The target is a DUF4224 domain-containing protein from Alcaligenaceae: MPETSILLKRPELEELTGTKQPLRMAAWLERRHWVYEPPERRGEIPKVSRQHFEDRMSGKSTTPRRSGPRVDFFLTS

The starting binder is a nanobody, numbered sequentially rather than by an antibody scheme: QVQLVETGGGLVQAGGSLRLSCVASGGTGIFNVWGWFRQAPGKERDFVAGILFKTELQYYQDSVKGRFTISRDNAKNTVYLQMNSLKPEDTAVYYCKAIDPGPGDDINDIEVWGRGTLVTVSS

Backbone model:
């Protein structure tokens, strides 16, 4: 399951955010300015890269920059 | 009020091993993300290893992969760092950090740091 090693799995995201509800996970991420992709289907968790998780937890300043995603949709999603 | 206490530091020769422990006390719960950081003289504090306490997702700085292992003891609310094949460049004060995600949805994480334990690798 190669793609799942790139993204946090549901139990890991549940542990990180303290909730099992995808909408609340997304809100948790949004308020703390995490980089994530909204789910494509109902009931799916937000997609958070393992690398982004590791960067945030290691204390590295990961994306205060304009550049995190230069992609406009990241900023709106 | 939660406190983290690191133990296990000391002086060791290159190639040797040490095991650090970090115990959380005085607090209420389960911290979800734990980590070890280190600060060598004249340098910024740098990440070493981290773990999600319940799910045991582990991650490491590249320079310690294969030599260091982070682990936890759920019953003791304790996290360990087993350091093998130590090198002089591993000399630093090692700090434990733990994060409580806070209750529910809206609260900033509670981040706690230990006071640190010195590891000196000679040779």
């Amino acid at each position: 399951m190669p793609e799942t090693s790139i993204l946090l799995k549901r139990p890991e995201l549940e542990e990180l955010t303290g909730t099992k509800q995808p909408l609340r996970m997304a809100a948790w991420l949004e308020r703390r300015h995490w980089v994530y992709e909204p789910p494509e289907r109902r009931g799916e968790i937000p997609k958070v890269s393992r690398q982004h998780f590791e960067d945030r937890m290691s204390g590295k300043s990961t994306t205060p920059r304009r550049s995190g995603p230069r992609v406009d949709f990241f900023l709106t999603s | 009020q939660v406190q983290l206490v690191e133990t296990g530091g000391g002086l060791v020769q290159a190639g040797g091993s040490l095991r650090l422990s970090c115990v959380a006390s005085g607090g209420t719960g389960i911290f979800n993300v734990w980590g070890w950081f280190r600060q060598a003289p004249g340098k910024e504090r740098d990440f070493v290893a981290g773990i999600l306490f319940k799910t045991e997702l582990q991650y490491y700085q590249d320079s310690v992969k294969g030599r260091f292992t982070i682990s936890r003891d759920n019953a003791k609310n304790t996290v360990y760092l087993q350091m093998n094949s130590l090198k002089p460049e591993d000399t630093a004060v090692y700090y434990c950090k733990a994060i409580d995600p806070g209750p529910g949805d809206d609260i900033n994480d509670i981040e706690v740091w230990g006071r640190g334990t010195l590891v000196t690798v000679s040779s």

All structures and binding effects here are model predictions, and experiments might show something different.

The first step was Y59L in the binder's CDR2, which, if tested, should come out behind the starting design. Y59 had rested against target F53, E54 and M57. Leucine kept F53 and E54 but lost M57, which binder F47 picked up. The smaller side chain probably covered this target helix less well.

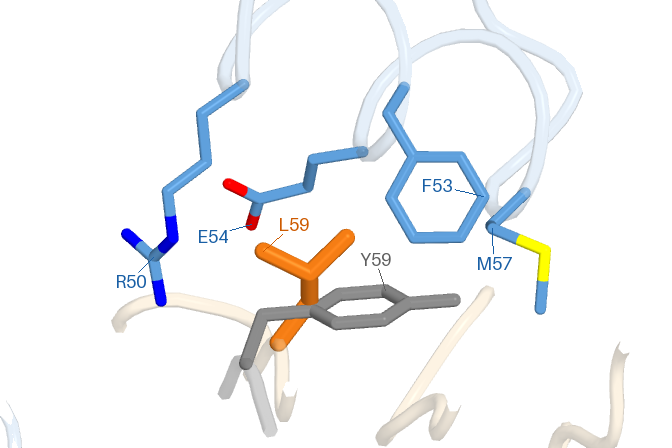
Y59L, with the old side chain in gray, the new one in orange, and target R50, F53, E54 and M57 in blue. The close-ups each come from a single predicted structure, whose polar contacts are dashed; the description keeps to bonds found in a majority of the models.

Judged against the running best, still the starting design, the binder's F53A variant had a far looser predicted hold. Binder F53 had hydrogen-bonded to target E15 through its backbone, and with alanine no reliable complex emerged. Alanine has the same backbone groups, so the ring may have helped shape CDR2.

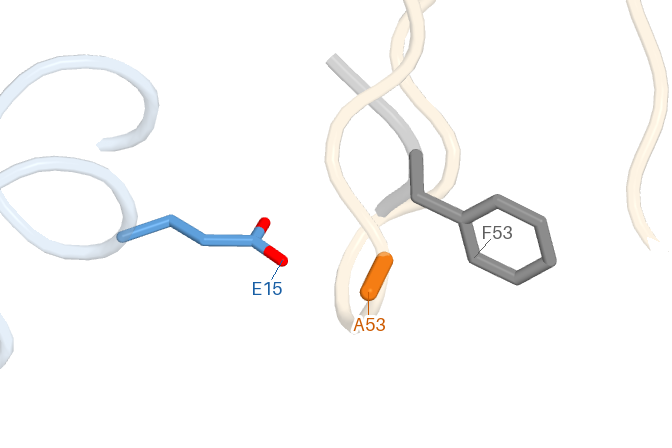
Binder mutation F53A beside target E15.

With L57E, the binder was predicted to grip the target far worse. L57 had lain against target E12 and F53, whereas the variant could not be placed with confidence. A carboxylate would probably be unwelcome between an acid and an aromatic ring.

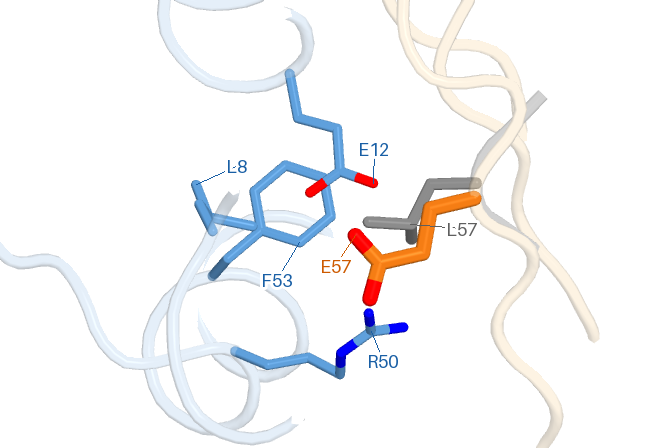
L57E laid onto the earlier design's pose, near target L8, E12, R50 and F53.

The computed affinity with K54Y trailed far behind that of the running best. K54 had touched target E15 and hydrogen-bonded to it through the backbone, but tyrosine left the binding mode uncertain. Losing a positive charge near that glutamate may have mattered, as may the added bulk.

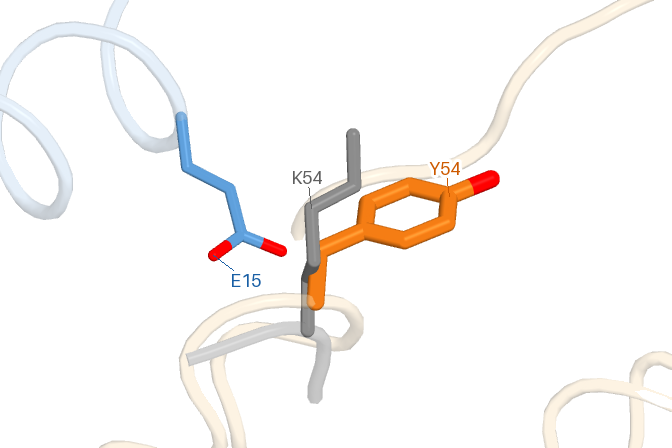
K54Y beside target E15.

After F53L, the modelled binder held on far more loosely than the running best. No dependable structure remained in which to look for the backbone bond to target E15. As with alanine, the contacts did not explain the loss, though a hydrophobic side chain alone seemed insufficient.

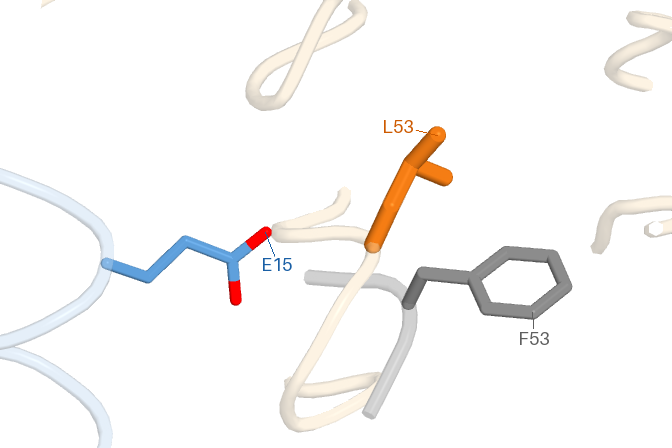
Binder mutation F53L next to target E15.

V33K in CDR1 versus the running best was roughly a tie in predicted binding. V33 had touched target M57, while lysine met L16 and F74 and hydrogen-bonded to the L16 backbone. The binder shifted: among other changes, its D106 replaced D109 in a salt bridge to target R32, and its N32 lost a bond to the target E15 backbone. Gains and losses apparently cancelled, and the mutation was not kept.

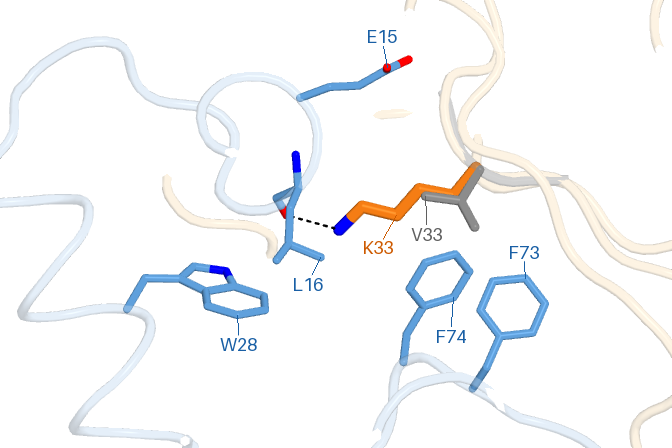
V33K, with the old binder laid onto the new pose, near target E15, L16, W28, F73 and F74.

V33I, if tested, should come out ahead of the running best. Isoleucine preserved valine's contact with target M57, and binder G104 gained a backbone-to-backbone hydrogen bond with target W28. The extra carbon may have filled this nonpolar spot more snugly. V33I was carried forward.

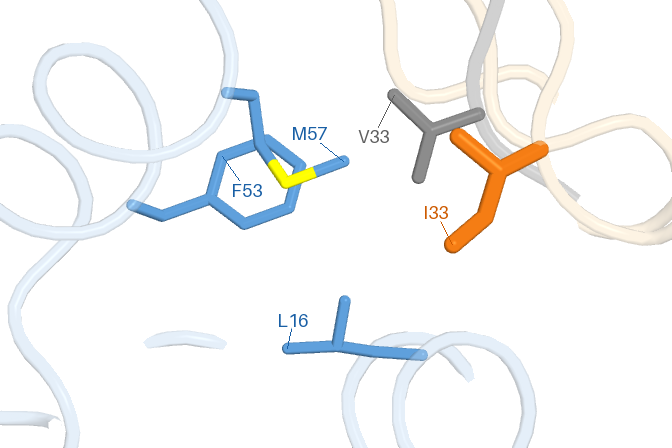
V33I among target L16, F53 and M57.

Against this new running best, the L57I variant's computed hold was looser. Isoleucine kept target F53 but lost E12, as did binder L52. New contacts from binder I33 to target F74 and binder F37 to target T76 did not make up the difference, suggesting that side-chain shape mattered at position 57.

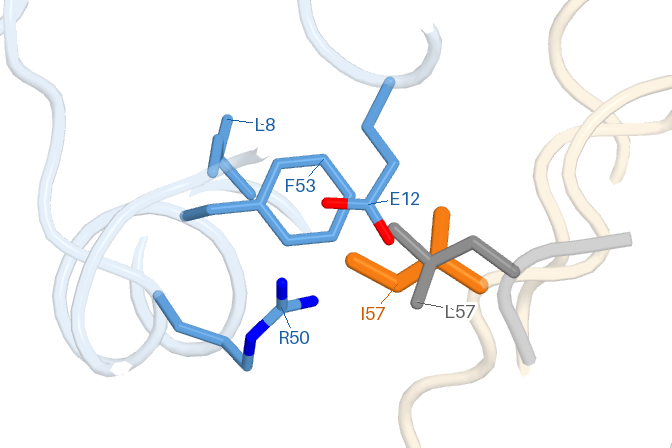
L57I with target L8, E12, R50 and F53.

With T55D, the binder was expected to grip far worse. T55 had nestled against target P11 and E12 and hydrogen-bonded to E15 through both backbone and side chain. The aspartate variant had no convincing placement, plausibly because it traded a hydroxyl donor for a negative charge beside glutamates.

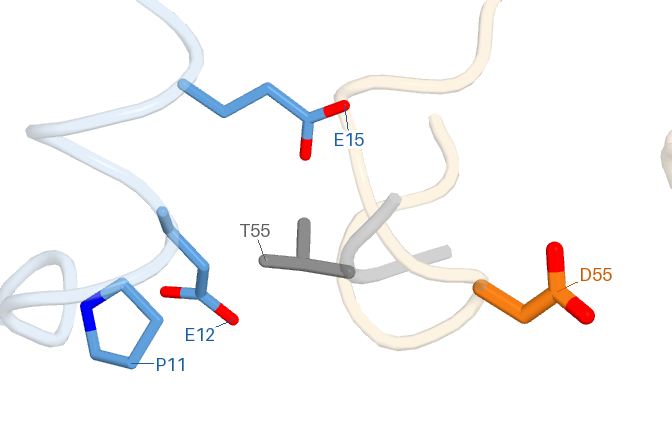
T55D laid onto the earlier design's pose, beside target P11, E12 and E15.

The predicted affinity with L52F fell far short of the running best's. L52 had sat among target E12, E15 and F53, and phenylalanine yielded no trustworthy complex. Its ring was perhaps too large for that space.

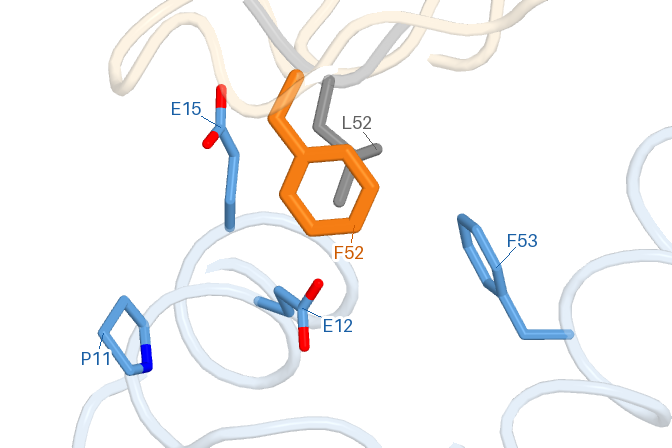
L52F among target P11, E12, E15 and F53.

After L57S, the modelled binder held on far more loosely than the running best. Leucine's contacts with target E12 and F53 gave way to an uncertain arrangement. Serine is uncharged, so losing nonpolar bulk seemed damaging even without repulsion.

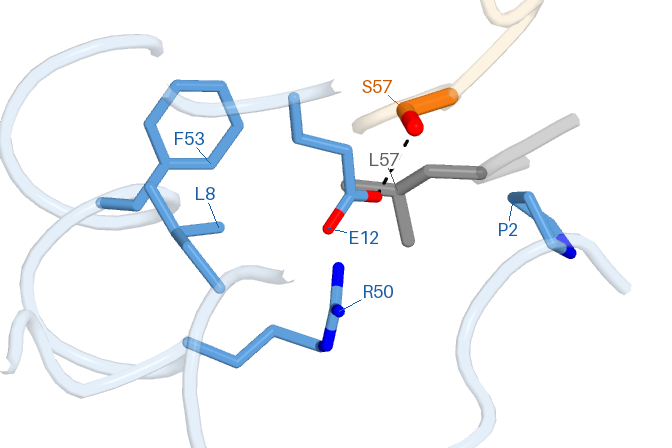
L57S near target P2, L8, E12, R50 and F53.

Between Y59E and the running best, the predicted advantage went to the running best by a wide margin. Y59 had covered target F53 and M57 in this background, and the variant found no clear binding position. Those hydrophobic residues would probably offer a carboxylate little in exchange for its lost water.

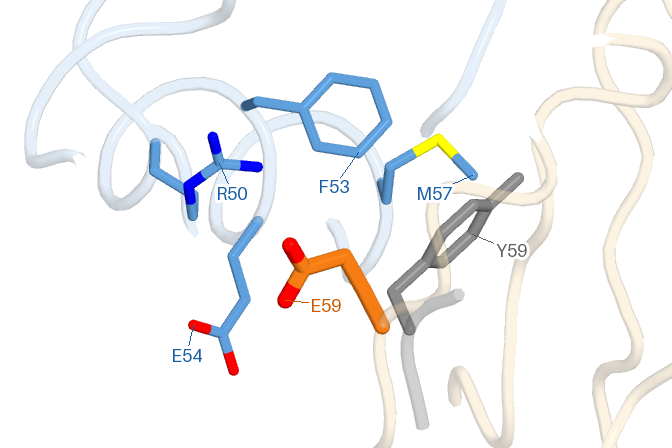
Y59E with target R50, F53, E54 and M57.

G102S in CDR3, put to the test, should outperform the running best. Glycine had only grazed target T17 and W28, whereas serine hydrogen-bonded to W28 through its backbone, and binder G104's bond to W28 disappeared. Binder I33 and I99 also gained contact with target F74, and binder P103 with target T19. Serine may have steadied the loop, being less flexible than glycine. It joined V33I in the running best.

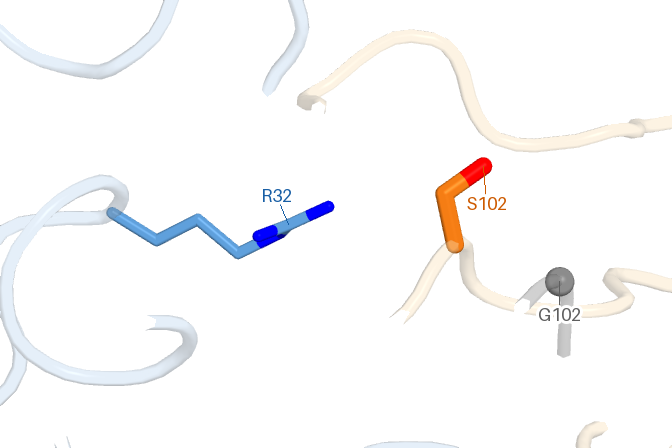
G102S near target R32.

Judged against that design, the I99L variant's predicted hold was neither firmer nor looser. I99 had leaned on target F73 and F74, while leucine made no lasting target contact, so those interactions probably contributed little. I99 stayed.

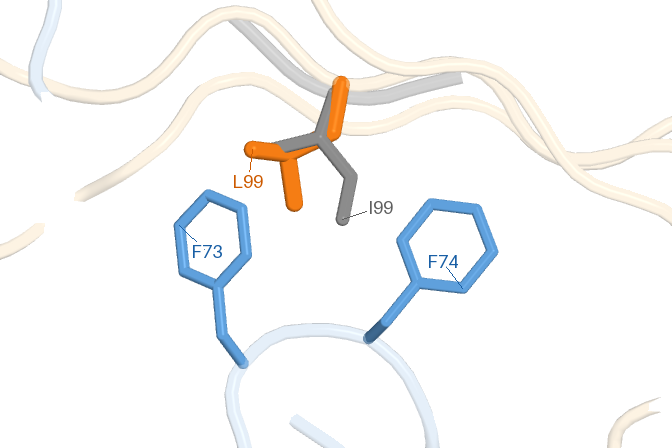
I99L beside target F73 and F74.

With L57I, now tried alongside both V33I and G102S, the binder was again predicted to grip worse. Position 57 once more kept target F53 and lost E12, this time without changes elsewhere. That strengthened the inference that leucine's branching suited the site better.

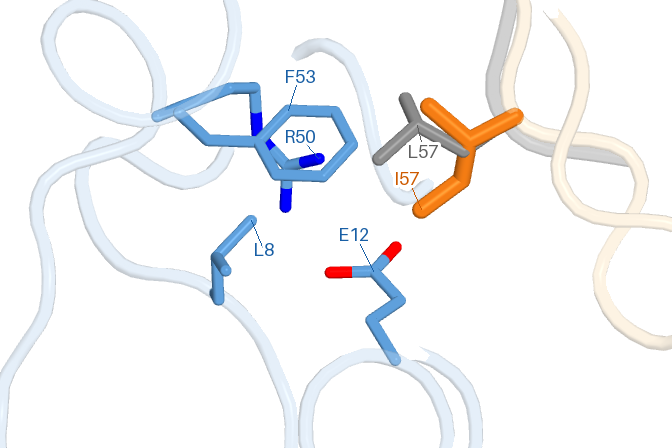
L57I amid target L8, E12, R50 and F53.

The affinity computed for T55N lay far below that of the running best. Threonine's fit against target P11 and E12 and its bonds to E15 gave way to an unreliable structure. Asparagine is neutral and can donate hydrogen bonds, so this step and T55D together pointed to a need for threonine's particular geometry.

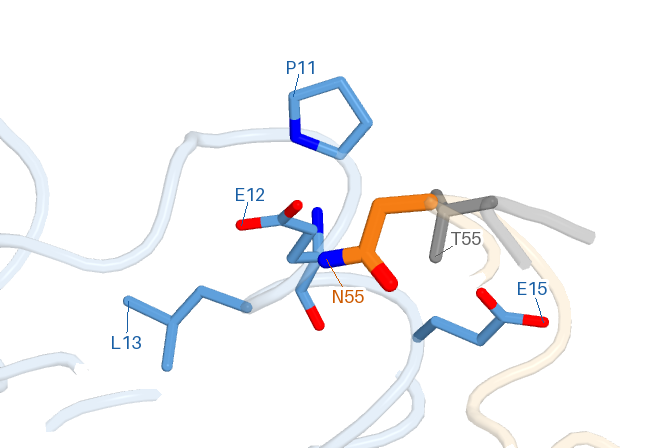
T55N laid onto the earlier design's pose, with target P11, E12, L13 and E15.

After L57D, the binder was expected to hold on much more loosely than the running best. Leucine had spanned target E12 and F53, but the variant could not be positioned reliably. Like glutamate, aspartate presumably removed useful nonpolar surface while bringing like charges together.

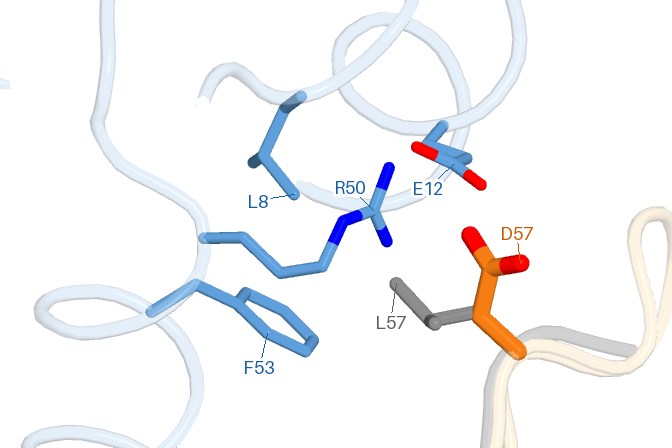
L57D laid onto the earlier design's pose, beside target L8, E12, R50 and F53.

Y59M versus the running best gave the advantage in predicted binding to the running best. Methionine retained tyrosine's contacts with target F53 and M57 and added E54, so the contacts alone did not explain the drop. Taken with leucine and glutamate, it suggested that a broad, rigid ring suited this surface.

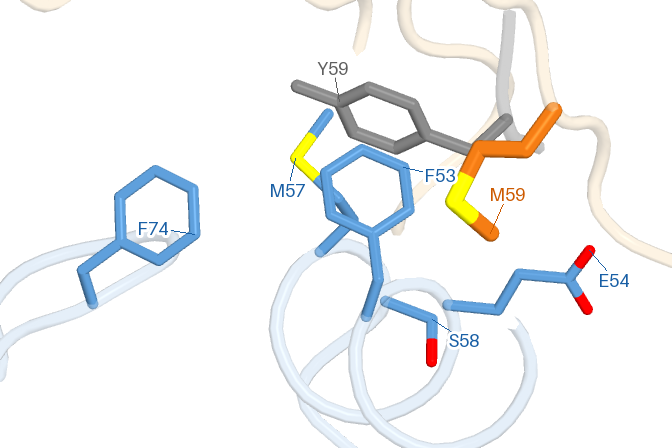
Y59M with target F53, E54, M57, S58 and F74.

D105P in CDR3, if tested, should finish ahead of the running best. D105 had hydrogen-bonded to target R31 through its backbone. Proline only brushed R31, but the backbone of binder P103 now bonded to it, and binder Y59 regained target E54. Proline may have stiffened the loop in a useful shape, and it was kept.

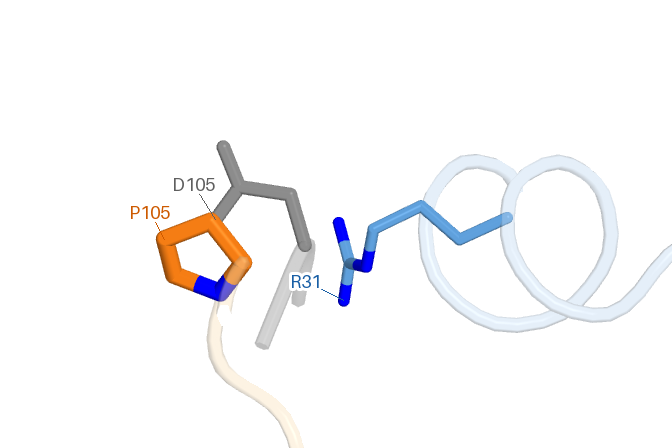
D105P beside target R31.

The best design overall combined V33I, G102S and D105P, and was predicted to bind far better than the start: QVQLVETGGGLVQAGGSLRLSCVASGGTGIFNIWGWFRQAPGKERDFVAGILFKTELQYYQDSVKGRFTISRDNAKNTVYLQMNSLKPEDTAVYYCKAIDPSPGPDINDIEVWGRGTLVTVSS

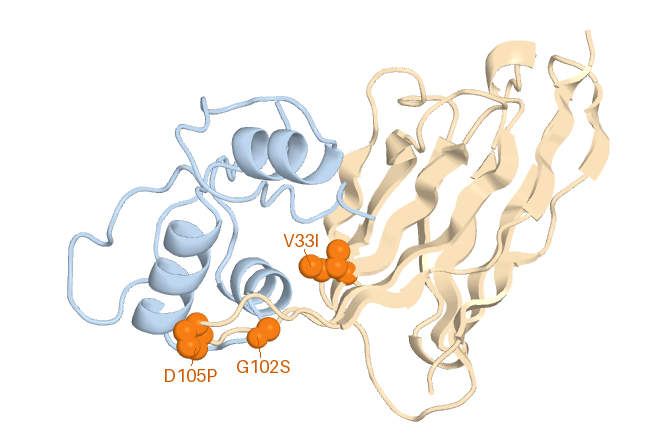
The whole final complex, with the target in pale blue, the binder in pale orange, and the side chains changed by V33I, G102S and D105P as orange spheres.

Against this target, the predictions favored leaving the binder's CDR2 intact. Its backbone at positions 53 to 55 and the hydroxyl of T55 hydrogen-bonded to target E15, while its L52, L57 and Y59 covered the surface around target E12, F53 and M57. Among the binder residues tried, the preferences were leucine at 52 and 57, phenylalanine at 53, lysine at 54, threonine at 55 and tyrosine at 59. The predictions argued against acids at 55, 57 and 59, new rings at 52 and 54, and even swaps as modest as L57I or T55N.

The predicted gains lay in the other loops: a slightly larger hydrophobic side chain, isoleucine, at binder position 33 against target L16 and M57, and serine at 102 with proline at 105. These last residues probably served by shaping CDR3 so that its backbone could hydrogen-bond to target W28, R31 and R32.